Scientist: The target is the QsdR TetR regulatory C-terminal domain-containing protein from Actinomycetes.

Target sequence: MPLDEIFDAAMRRFLEQRRVDMRSLAVELGMGRATLYRRVGSRDQLLGQVLWQLTQRSLQRAVKQAEGRRGADRILAVIGNFLAGVIEQPSLRHFLAAEPEAALRILTSKHGVVQPGVRAHLEGLLQEEIAAGAFIPRMDARTLAFVLVRIGESFLYADAIADGEPDVEQALLVIGRLLDDQP

Starting minibinder: SREELEALKEEWLETGDDEVFDRALDVMYALGDPDELDRLVQEAFDEEAGSGEEADDRAFAKVFSRFLAR

This is the structural model for those sequences.
């Protein structure tokens, strides 16, 4: 069974707001459970790849929507476009509601693929604007990217973390303050 | 039964046969709570670093030892 077919089946279940259960997934694919685990690793690893693919699509779209902007304005627009694009994703909202501990573990762990991937993407964006002379950061780009991701996560996943509601506007207000105050 | 599971563990240790492990999982599901077993398996694989057959085998061994310790 090619890895593509396994990932496609998991992605389909996720988008349909169905639980990605390894036992039933193995049955659907006509393979043994031991074989499934050997091919994809754990359920967390499989879901991490599914979520990373969706995140990459959202990041690419967010960058395209910010075309023509420069400096801090571009950085803020990309973050805002990304957060706005994902905040109402039904599959993500369902996952956070149904499995909050797993969702946070997969989406925000340094040992997963999603948070490190988002941090690397944002660091690259910052470095592009710094190199163009369009942005002068208050701290090194790596540290700034980390802080921005953590702030975004706090507001995006507020309902899984603390009974709050996701709040893109508040996230952008705080992030904007960090980007506006030149050293 | 636990006796059946112990026999399957011994067979798996000798053969490394994935189908023996799958039969052991079926016995574990019959003896215990399916949701707790699914969590146990997922935790075992999350804890084993890296990839490859040796890491998978260590994860399978953890499943056996943790289930039987209960």
């Amino acid at each position: 069974m090619p890895l593509d077919e396994i990932f496609d089946a998991a992605m389909r279940r996720f988008l349909e707001q169905r639980r990605v259960d390894m036992r039933s997934l193995a049955v659907e694919l006509g393979m043994g459970r031991a074989t499934l685990y050997r091919r994809v690793g754990s359920r967390d690893q499989l879901l991490g790849q599914v979520l990373w693919q969706l995140t990459q699509r959202s990041l690419q779209r967010a960058v395209k929507q910010a075309e023509g902007r420069r400096g801090a304005d571009r950085i803020l627009a990309v973050i805002g476009n990304f957060l706005a694009g994902v905040i109402e994703q039904p599959s993500l909202r369902h996952f956070l509601a149904a499995e909050p501990e797993a969702a946070l573990r997969i989406l925000t762990s340094k040992h997963g693929v999603v948070q490190p991937g988002v941090r690397a993407h944002l660091e690259g964006l910052l470095q592009e604007e710094i190199a163009a002379g369009a942005f002068i950061p208050r701290m090194d780009a790596r540290t700034l990217a980390f802080v921005l991701v953590r702030i975004g996560e706090s507001f995006l996943y507020a309902d899984a973390i603390a009974d709050g509601e996701p709040d893109v506007e508040q996230a952008l207000l705080v992030i904007g303050r960090l980007l506006d105050d030149q050293p | 039964s636990r006796e059946e599971l112990e026999a399957l563990k011994e067979e798996w240790l000798e053969t490394g046969d994935d189908e023996v492990f799958d039969r052991a999982l079926d016995v574990m599901y019959a003896l215990g709570d399916p949701d707790e077993l699914d969590r146990l398996v997922q935790e075992a694989f999350d804890e084993e670093a890296g990839s490859g057959e040796e890491a998978d085998d260590r994860a399978f061994a953890k499943v056996f030892s943790r289930f039987l310790a209960r």

All structures and binding outcomes here are computed predictions, not measurements.

The first mutant changes binder Glu6 to Ile, Asp22 to Tyr, Ala24 to Leu and Gln42 to Asp. What happens?

Colleague: Glu6 and Ala24 have no steady target contact. Asp22 hydrogen-bonds to the backbone of target Arg33 and Ala34, and Gln42 rests against target Arg43. The mutant comes out behind in the prediction, with no reliable pose. Losing Asp22's hydrogen bonds may contribute.

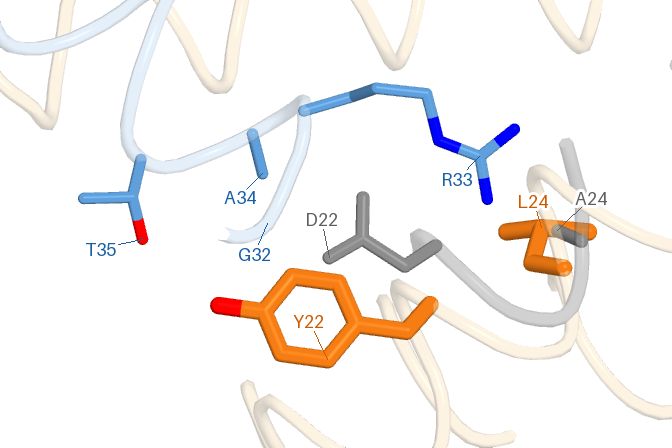
Asp22 to Tyr and Ala24 to Leu, overlaid on the starting pose near target Gly32 through Thr35, with old side chains gray, new ones orange and target residues blue. Throughout, dashed lines are the polar contacts of just the one model drawn; the text counts only contacts that most of the models share.

Scientist: From the start again, what about Gly52 to Ser and Ser65 to Asp?

Colleague: Neither loop residue Gly52 nor Ser65 in helix 4 steadily touches the target. Computed binding goes up, and this becomes the baseline. The new residues make no steady contact either, so the cause is unclear. Elsewhere, binder Phe21, Gln42 and Phe60 gain contacts with target Ala34, Ser42 and Tyr37, respectively.

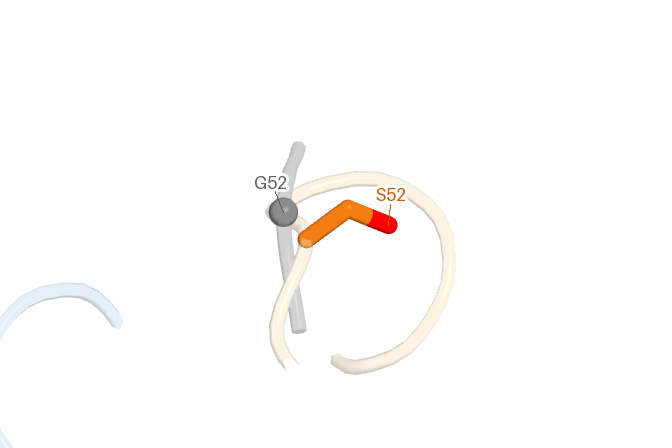
Gly52 to Ser, with no target residue close enough to draw.

Scientist: And Val41 to Ile with Asp46 to Gln, in helix 3?

Colleague: Val41 grazes target Ser42, and Asp46 lies against target His111. The pair is predicted to be tolerated, without gain, so the baseline stays. Ile41 reaches target Tyr37, but Gln46 only brushes His111 and binder Phe21 loses its contact, perhaps an even trade.

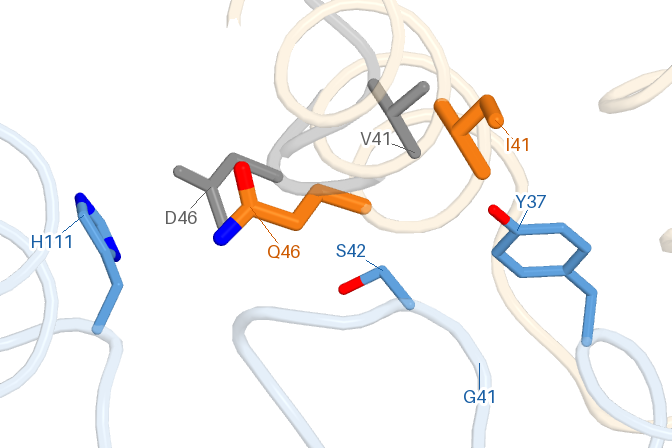
Val41 to Ile and Asp46 to Gln, near target Tyr37, Ser42 and His111.

Scientist: What about Asp26 to Tyr and Asp38 to Gln?

Colleague: Asp26 forms salt bridges with target Arg23 and Arg33, and Asp38 with target Arg19 and Arg43. Predicted affinity is lower. The binder sits differently, with Tyr26 against target Asp44 and Arg105, and Gln38 hydrogen-bonded to the backbone of target Arg38. The lost charges probably helped set its orientation.

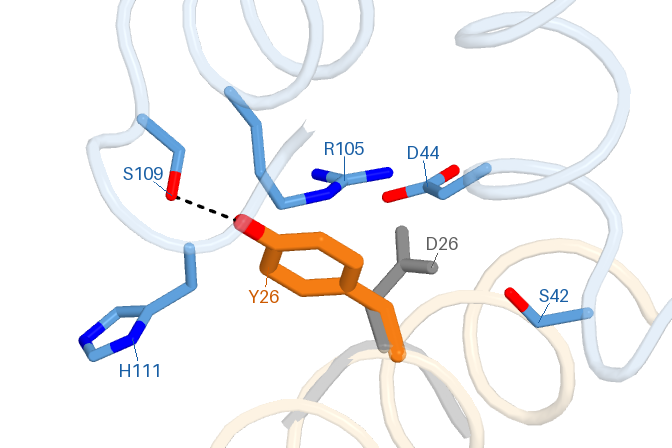
Asp26 to Tyr near target Asp44, Arg105 and Ser109, with the old binder overlaid on the new pose.

Scientist: Suppose we change Phe21 to Gln, Leu25 to Ile, Arg39 to Trp and Glu53 to Leu?

Colleague: Phe21 touches target Ala34, Leu25 target Arg33 and Tyr37, Arg39 target Arg105, and Glu53 target Arg38. Computed binding goes down sharply, and no dependable pose emerges. Reshaping several packing contacts may spoil the fit, but no single substitution can be blamed.

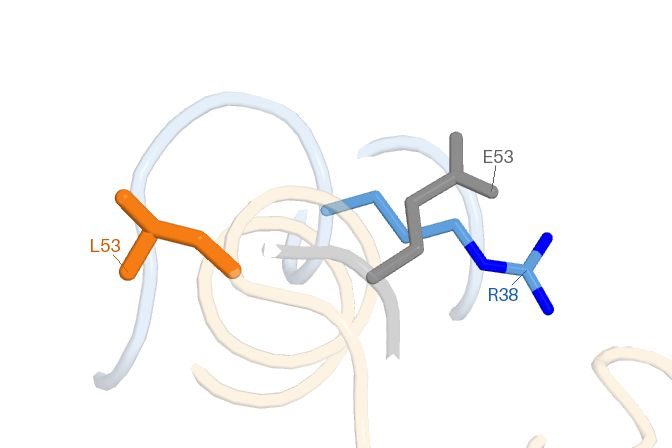
Glu53 to Leu, overlaid on the baseline pose beside target Arg38.

Scientist: How about Phe21 to Trp, Asp22 to Lys, Asp26 to Asn and Asp57 to Glu?

Colleague: Phe21 meets target Ala34, Asp22 and Asp26 both pair with target Arg33, and Asp57 grazes target Arg38. This mutant is predicted to bind far worse, and its placement is uncertain. Lysine likely repels Arg33, while neutral asparagine cannot keep a salt bridge.

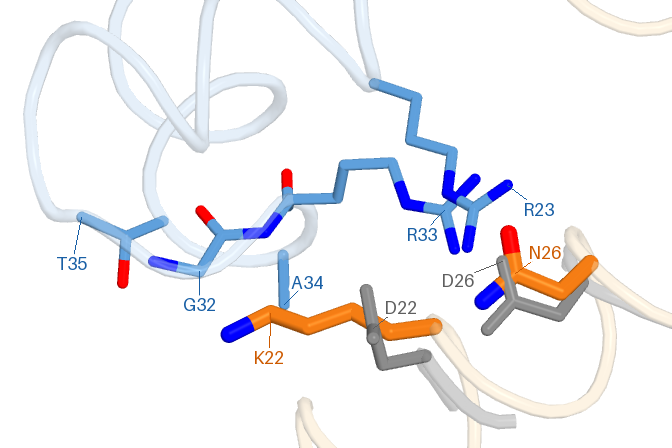
Asp22 to Lys and Asp26 to Asn, overlaid on the baseline pose near target Arg23 and Arg33.

Scientist: And Asp18 to Asn, Asp22 to Tyr, Asp26 to Arg and Gln42 to Asn?

Colleague: Between them, these helix 2 aspartates bridge to target Arg38, Arg33 and Arg23, while Gln42 hydrogen-bonds to target Ser42. The set is predicted to be very damaging, leaving no trustworthy pose. Plausibly, the helix no longer complements the target's positive charge.

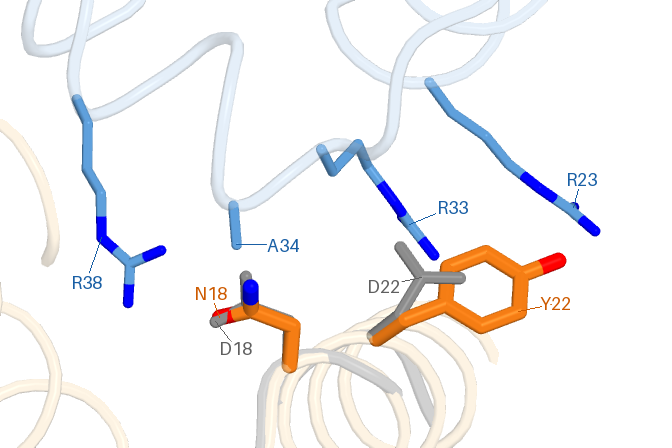
Asp22 to Tyr and Asp18 to Asn, overlaid on the baseline pose near target Arg23, Arg33 and Arg38.

Scientist: What do Asp26 to Arg and Arg39 to Ala do?

Colleague: Asp26 pairs with target Arg23 and Arg33, whereas Arg39 sits against a like charge, target Arg105. Predicted affinity is much lower, with no settled pose. Any relief from removing Arg39 seems outweighed, perhaps by new repulsion at position 26.

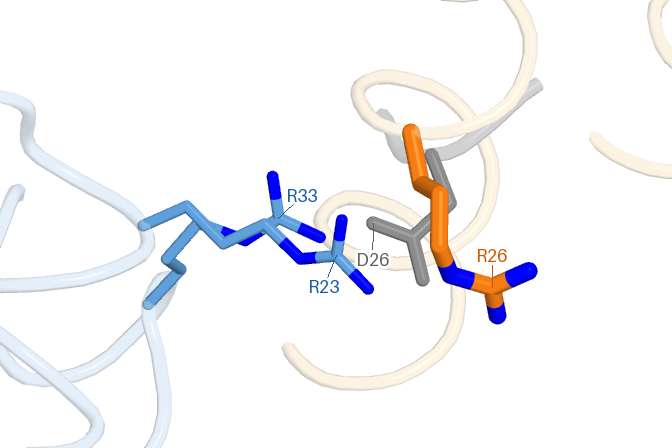
Asp26 to Arg, overlaid on the baseline pose near target Arg23 and Arg33.

Scientist: What about binder Gln42 to Ser and Phe60 to Tyr?

Colleague: Gln42 contacts target Ser42 and Asp44, and Phe60 leans on target Tyr37. The mutant comes out far behind in the prediction and cannot be placed reliably. Serine may be too short to keep the hydrogen bond, or tyrosine's added hydroxyl may fit poorly.

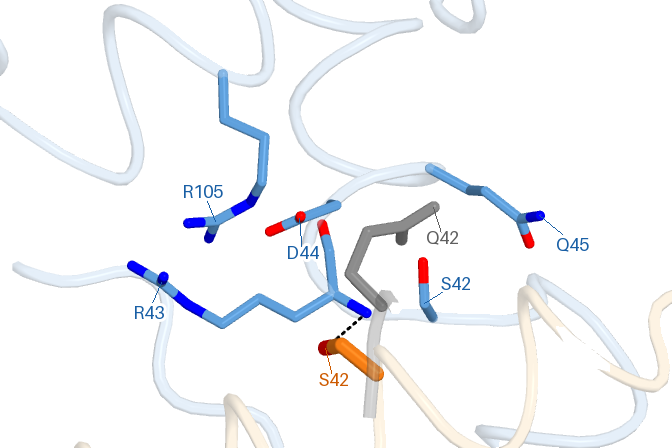
Binder Gln42 to Ser, near target Ser42, Arg43 and Asp44.

Scientist: And Asp22 to Arg with Asp26 to Gln?

Colleague: Both aspartates bridge to target Arg33, and Asp26 also to target Arg23. Computed binding goes down steeply, without a convincing pose. Since nothing else changes, this implicates the pair directly, probably through charge, though it doesn't separate their contributions.

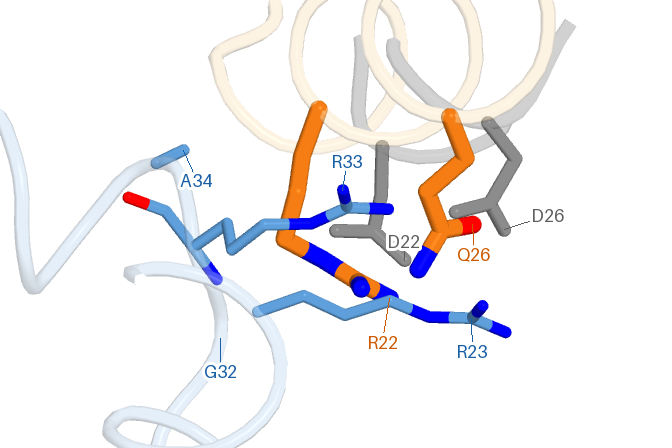
Asp22 to Arg and Asp26 to Gln, overlaid on the baseline pose near target Arg23 and Arg33.

Scientist: How do Asp22 to Thr, Leu25 to Arg, Phe45 to Val and Phe60 to Ile fare?

Colleague: Asp22 and Leu25 contact target Arg33, Phe45 covers target Gly41 and Ser42, and Phe60 meets target Tyr37. The mutant is predicted to bind much worse, its position unresolved. Smaller branched side chains may not replace the rings, and Arg25 could repel Arg33.

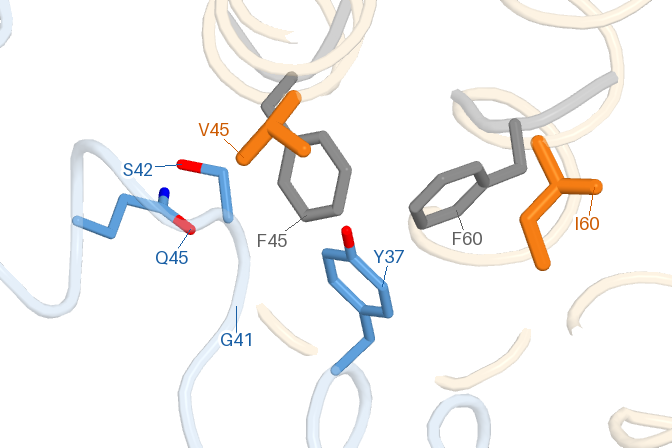
Phe45 to Val and Phe60 to Ile, overlaid on the baseline pose near target Tyr37, Gly41 and Ser42.

Scientist: What of Asp22 to Tyr, Gln42 to Asp, Asp46 to Thr and Asp56 to Glu?

Colleague: Asp22 pairs with target Arg33, Gln42 touches target Ser42 and Asp44, Asp46 meets target His111, and Asp56 skims target Tyr37 and Arg38. Predicted affinity is far lower, with no reliable placement. Likely causes include the lost salt bridge and a new acid beside target Asp44.

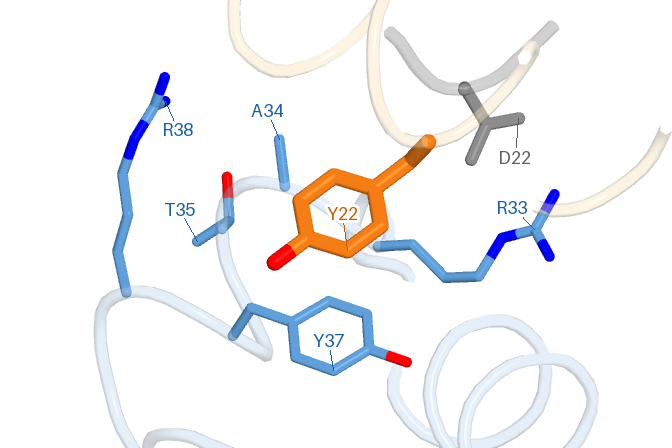
Asp22 to Tyr, overlaid on the baseline pose near target Arg33, Ala34 and Tyr37.

Scientist: And Trp12 to Phe with Glu14 to Arg, in helix 1?

Colleague: Neither holds a steady target contact. Computed binding is about level, so the baseline stays. Phe12 just brushes target Arg38 and Arg14 finds no lasting partner, suggesting these positions are peripheral.

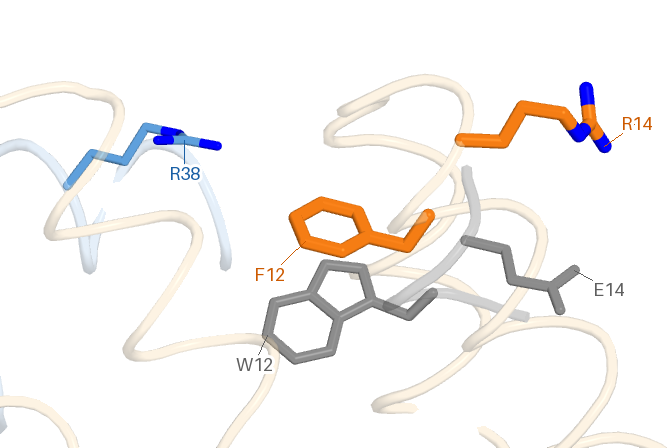
Trp12 to Phe and Glu14 to Arg, with target Arg38.

Scientist: What about Val41 to Ile, Asp46 to Gln, Ala49 to Gly and Asp56 to Ser?

Colleague: Val41 grazes target Ser42, Asp46 meets target His111, loop residue Ala49 has no steady contact, and Asp56 skims target Tyr37 and Arg38. The mutant comes out far ahead in the prediction and becomes the baseline. Ser56 settles against Arg38, Gln46 rests on His111, and Ile41 touches only lightly, while binder Asp35 loses a salt bridge to target Arg19.

The first two substitutions made little difference earlier, which points to Gly49, Ser56 or the combination. Small serine may fit closer to Arg38, and glycine may let the loop adjust.

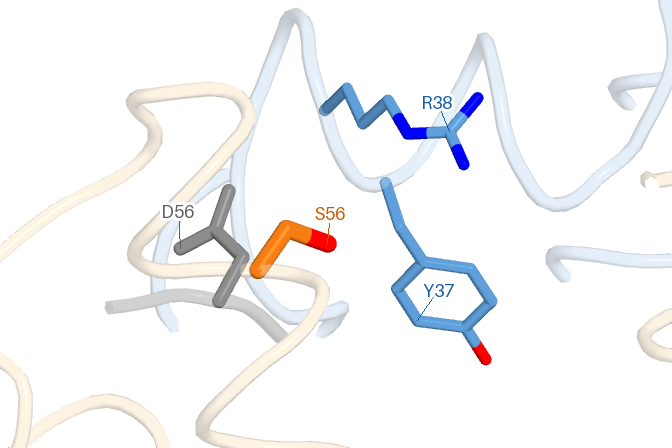
Asp56 to Ser, beside target Tyr37 and Arg38.

Scientist: From there, what about Gln46 to Asp, Gly49 to Ala, Ser56 to Ala and Asp65 to Ser?

Colleague: Gln46 touches target His111 and Ser56 target Arg38, while the others lack steady contacts. Computed binding goes down. Ala56 still meets Arg38, but Asp46 loses His111. That loss, the missing hydroxyl or indirect effects from positions 49 and 65 could each matter.

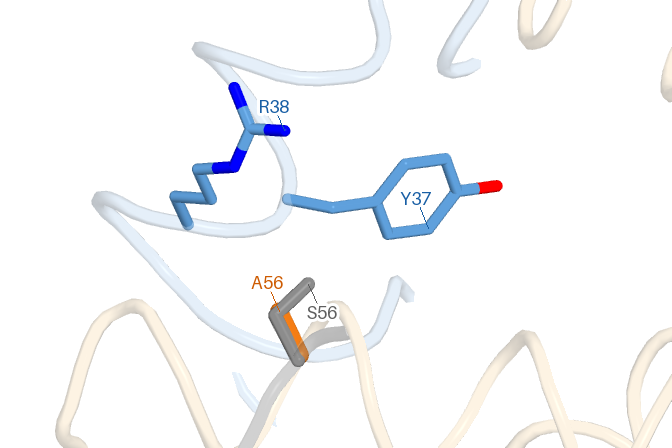
Ser56 to Ala, beside target Tyr37 and Arg38.

Scientist: And Asp22 to Gln with Phe60 to Ile?

Colleague: Asp22 holds target Arg33 through a salt bridge and a backbone hydrogen bond, and Phe60 lies against target Tyr37. The pair is predicted to be severely damaging. The binder shifts, with Gln22 grazing target Arg19, Tyr37 and Arg43, and Ile60 just reaching Arg33. The acid, the ring or both probably anchor the baseline pose.

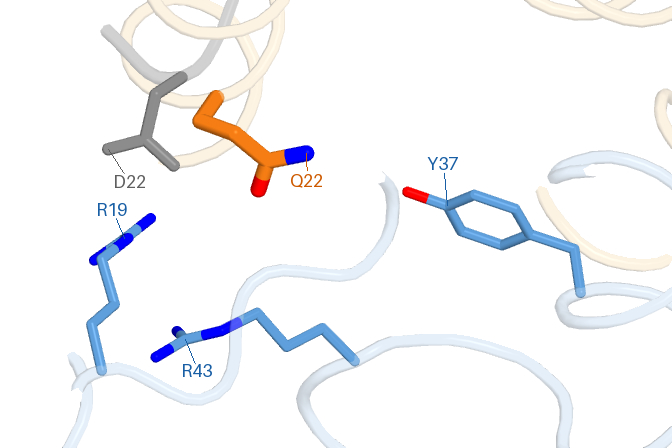
Asp22 to Gln near target Arg19, Tyr37 and Arg43, with the old binder overlaid on the new pose.

Scientist: Which design is best overall?

Colleague: The one carrying Gly52 to Ser and Ser65 to Asp, plus Val41 to Ile, Asp46 to Gln, Ala49 to Gly and Asp56 to Ser. It is predicted to bind far better than the start, with a confidently modelled interface.

Its sequence: SREELEALKEEWLETGDDEVFDRALDVMYALGDPDELDRLIQEAFQEEGGSSEEASDRAFAKVFDRFLAR

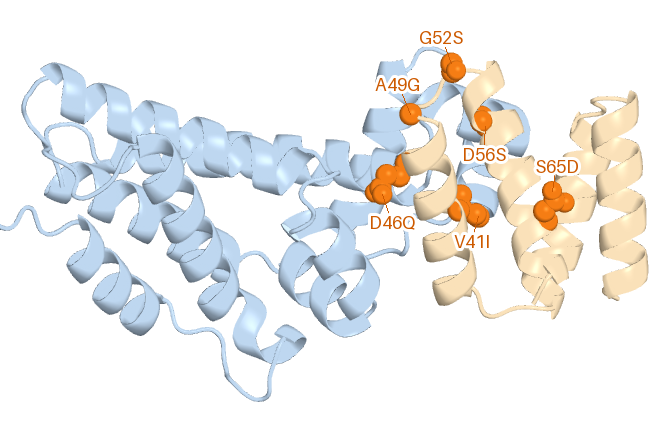
The final complex, with the target pale blue, the binder pale orange and side chains that differ from the start as orange spheres.

Scientist: So what does this target want from a binder?

Colleague: The predictions favor acids facing its arginines. The clearest case is binder Asp22 and Asp26 at target Arg33 and Arg23. Binder Asp38 also pairs with target Arg19 and Arg43, and binder Asp18 and Asp57 with target Arg38. Still, not every neighbor of an arginine needs a charge: the best design has a small, neutral serine at 56.

They also favor keeping binder Phe21, Leu25, Phe45 and Phe60 for hydrophobic packing around target Arg33, Ala34 and Tyr37, with glutamines at 42 and 46 reaching target Ser42 and His111. Because substitutions come in groups, these individual preferences are inferences. The predictions argue against neutralizing or reversing the helix 2 acids, shortening Gln42, or trading the interface phenylalanines for smaller side chains.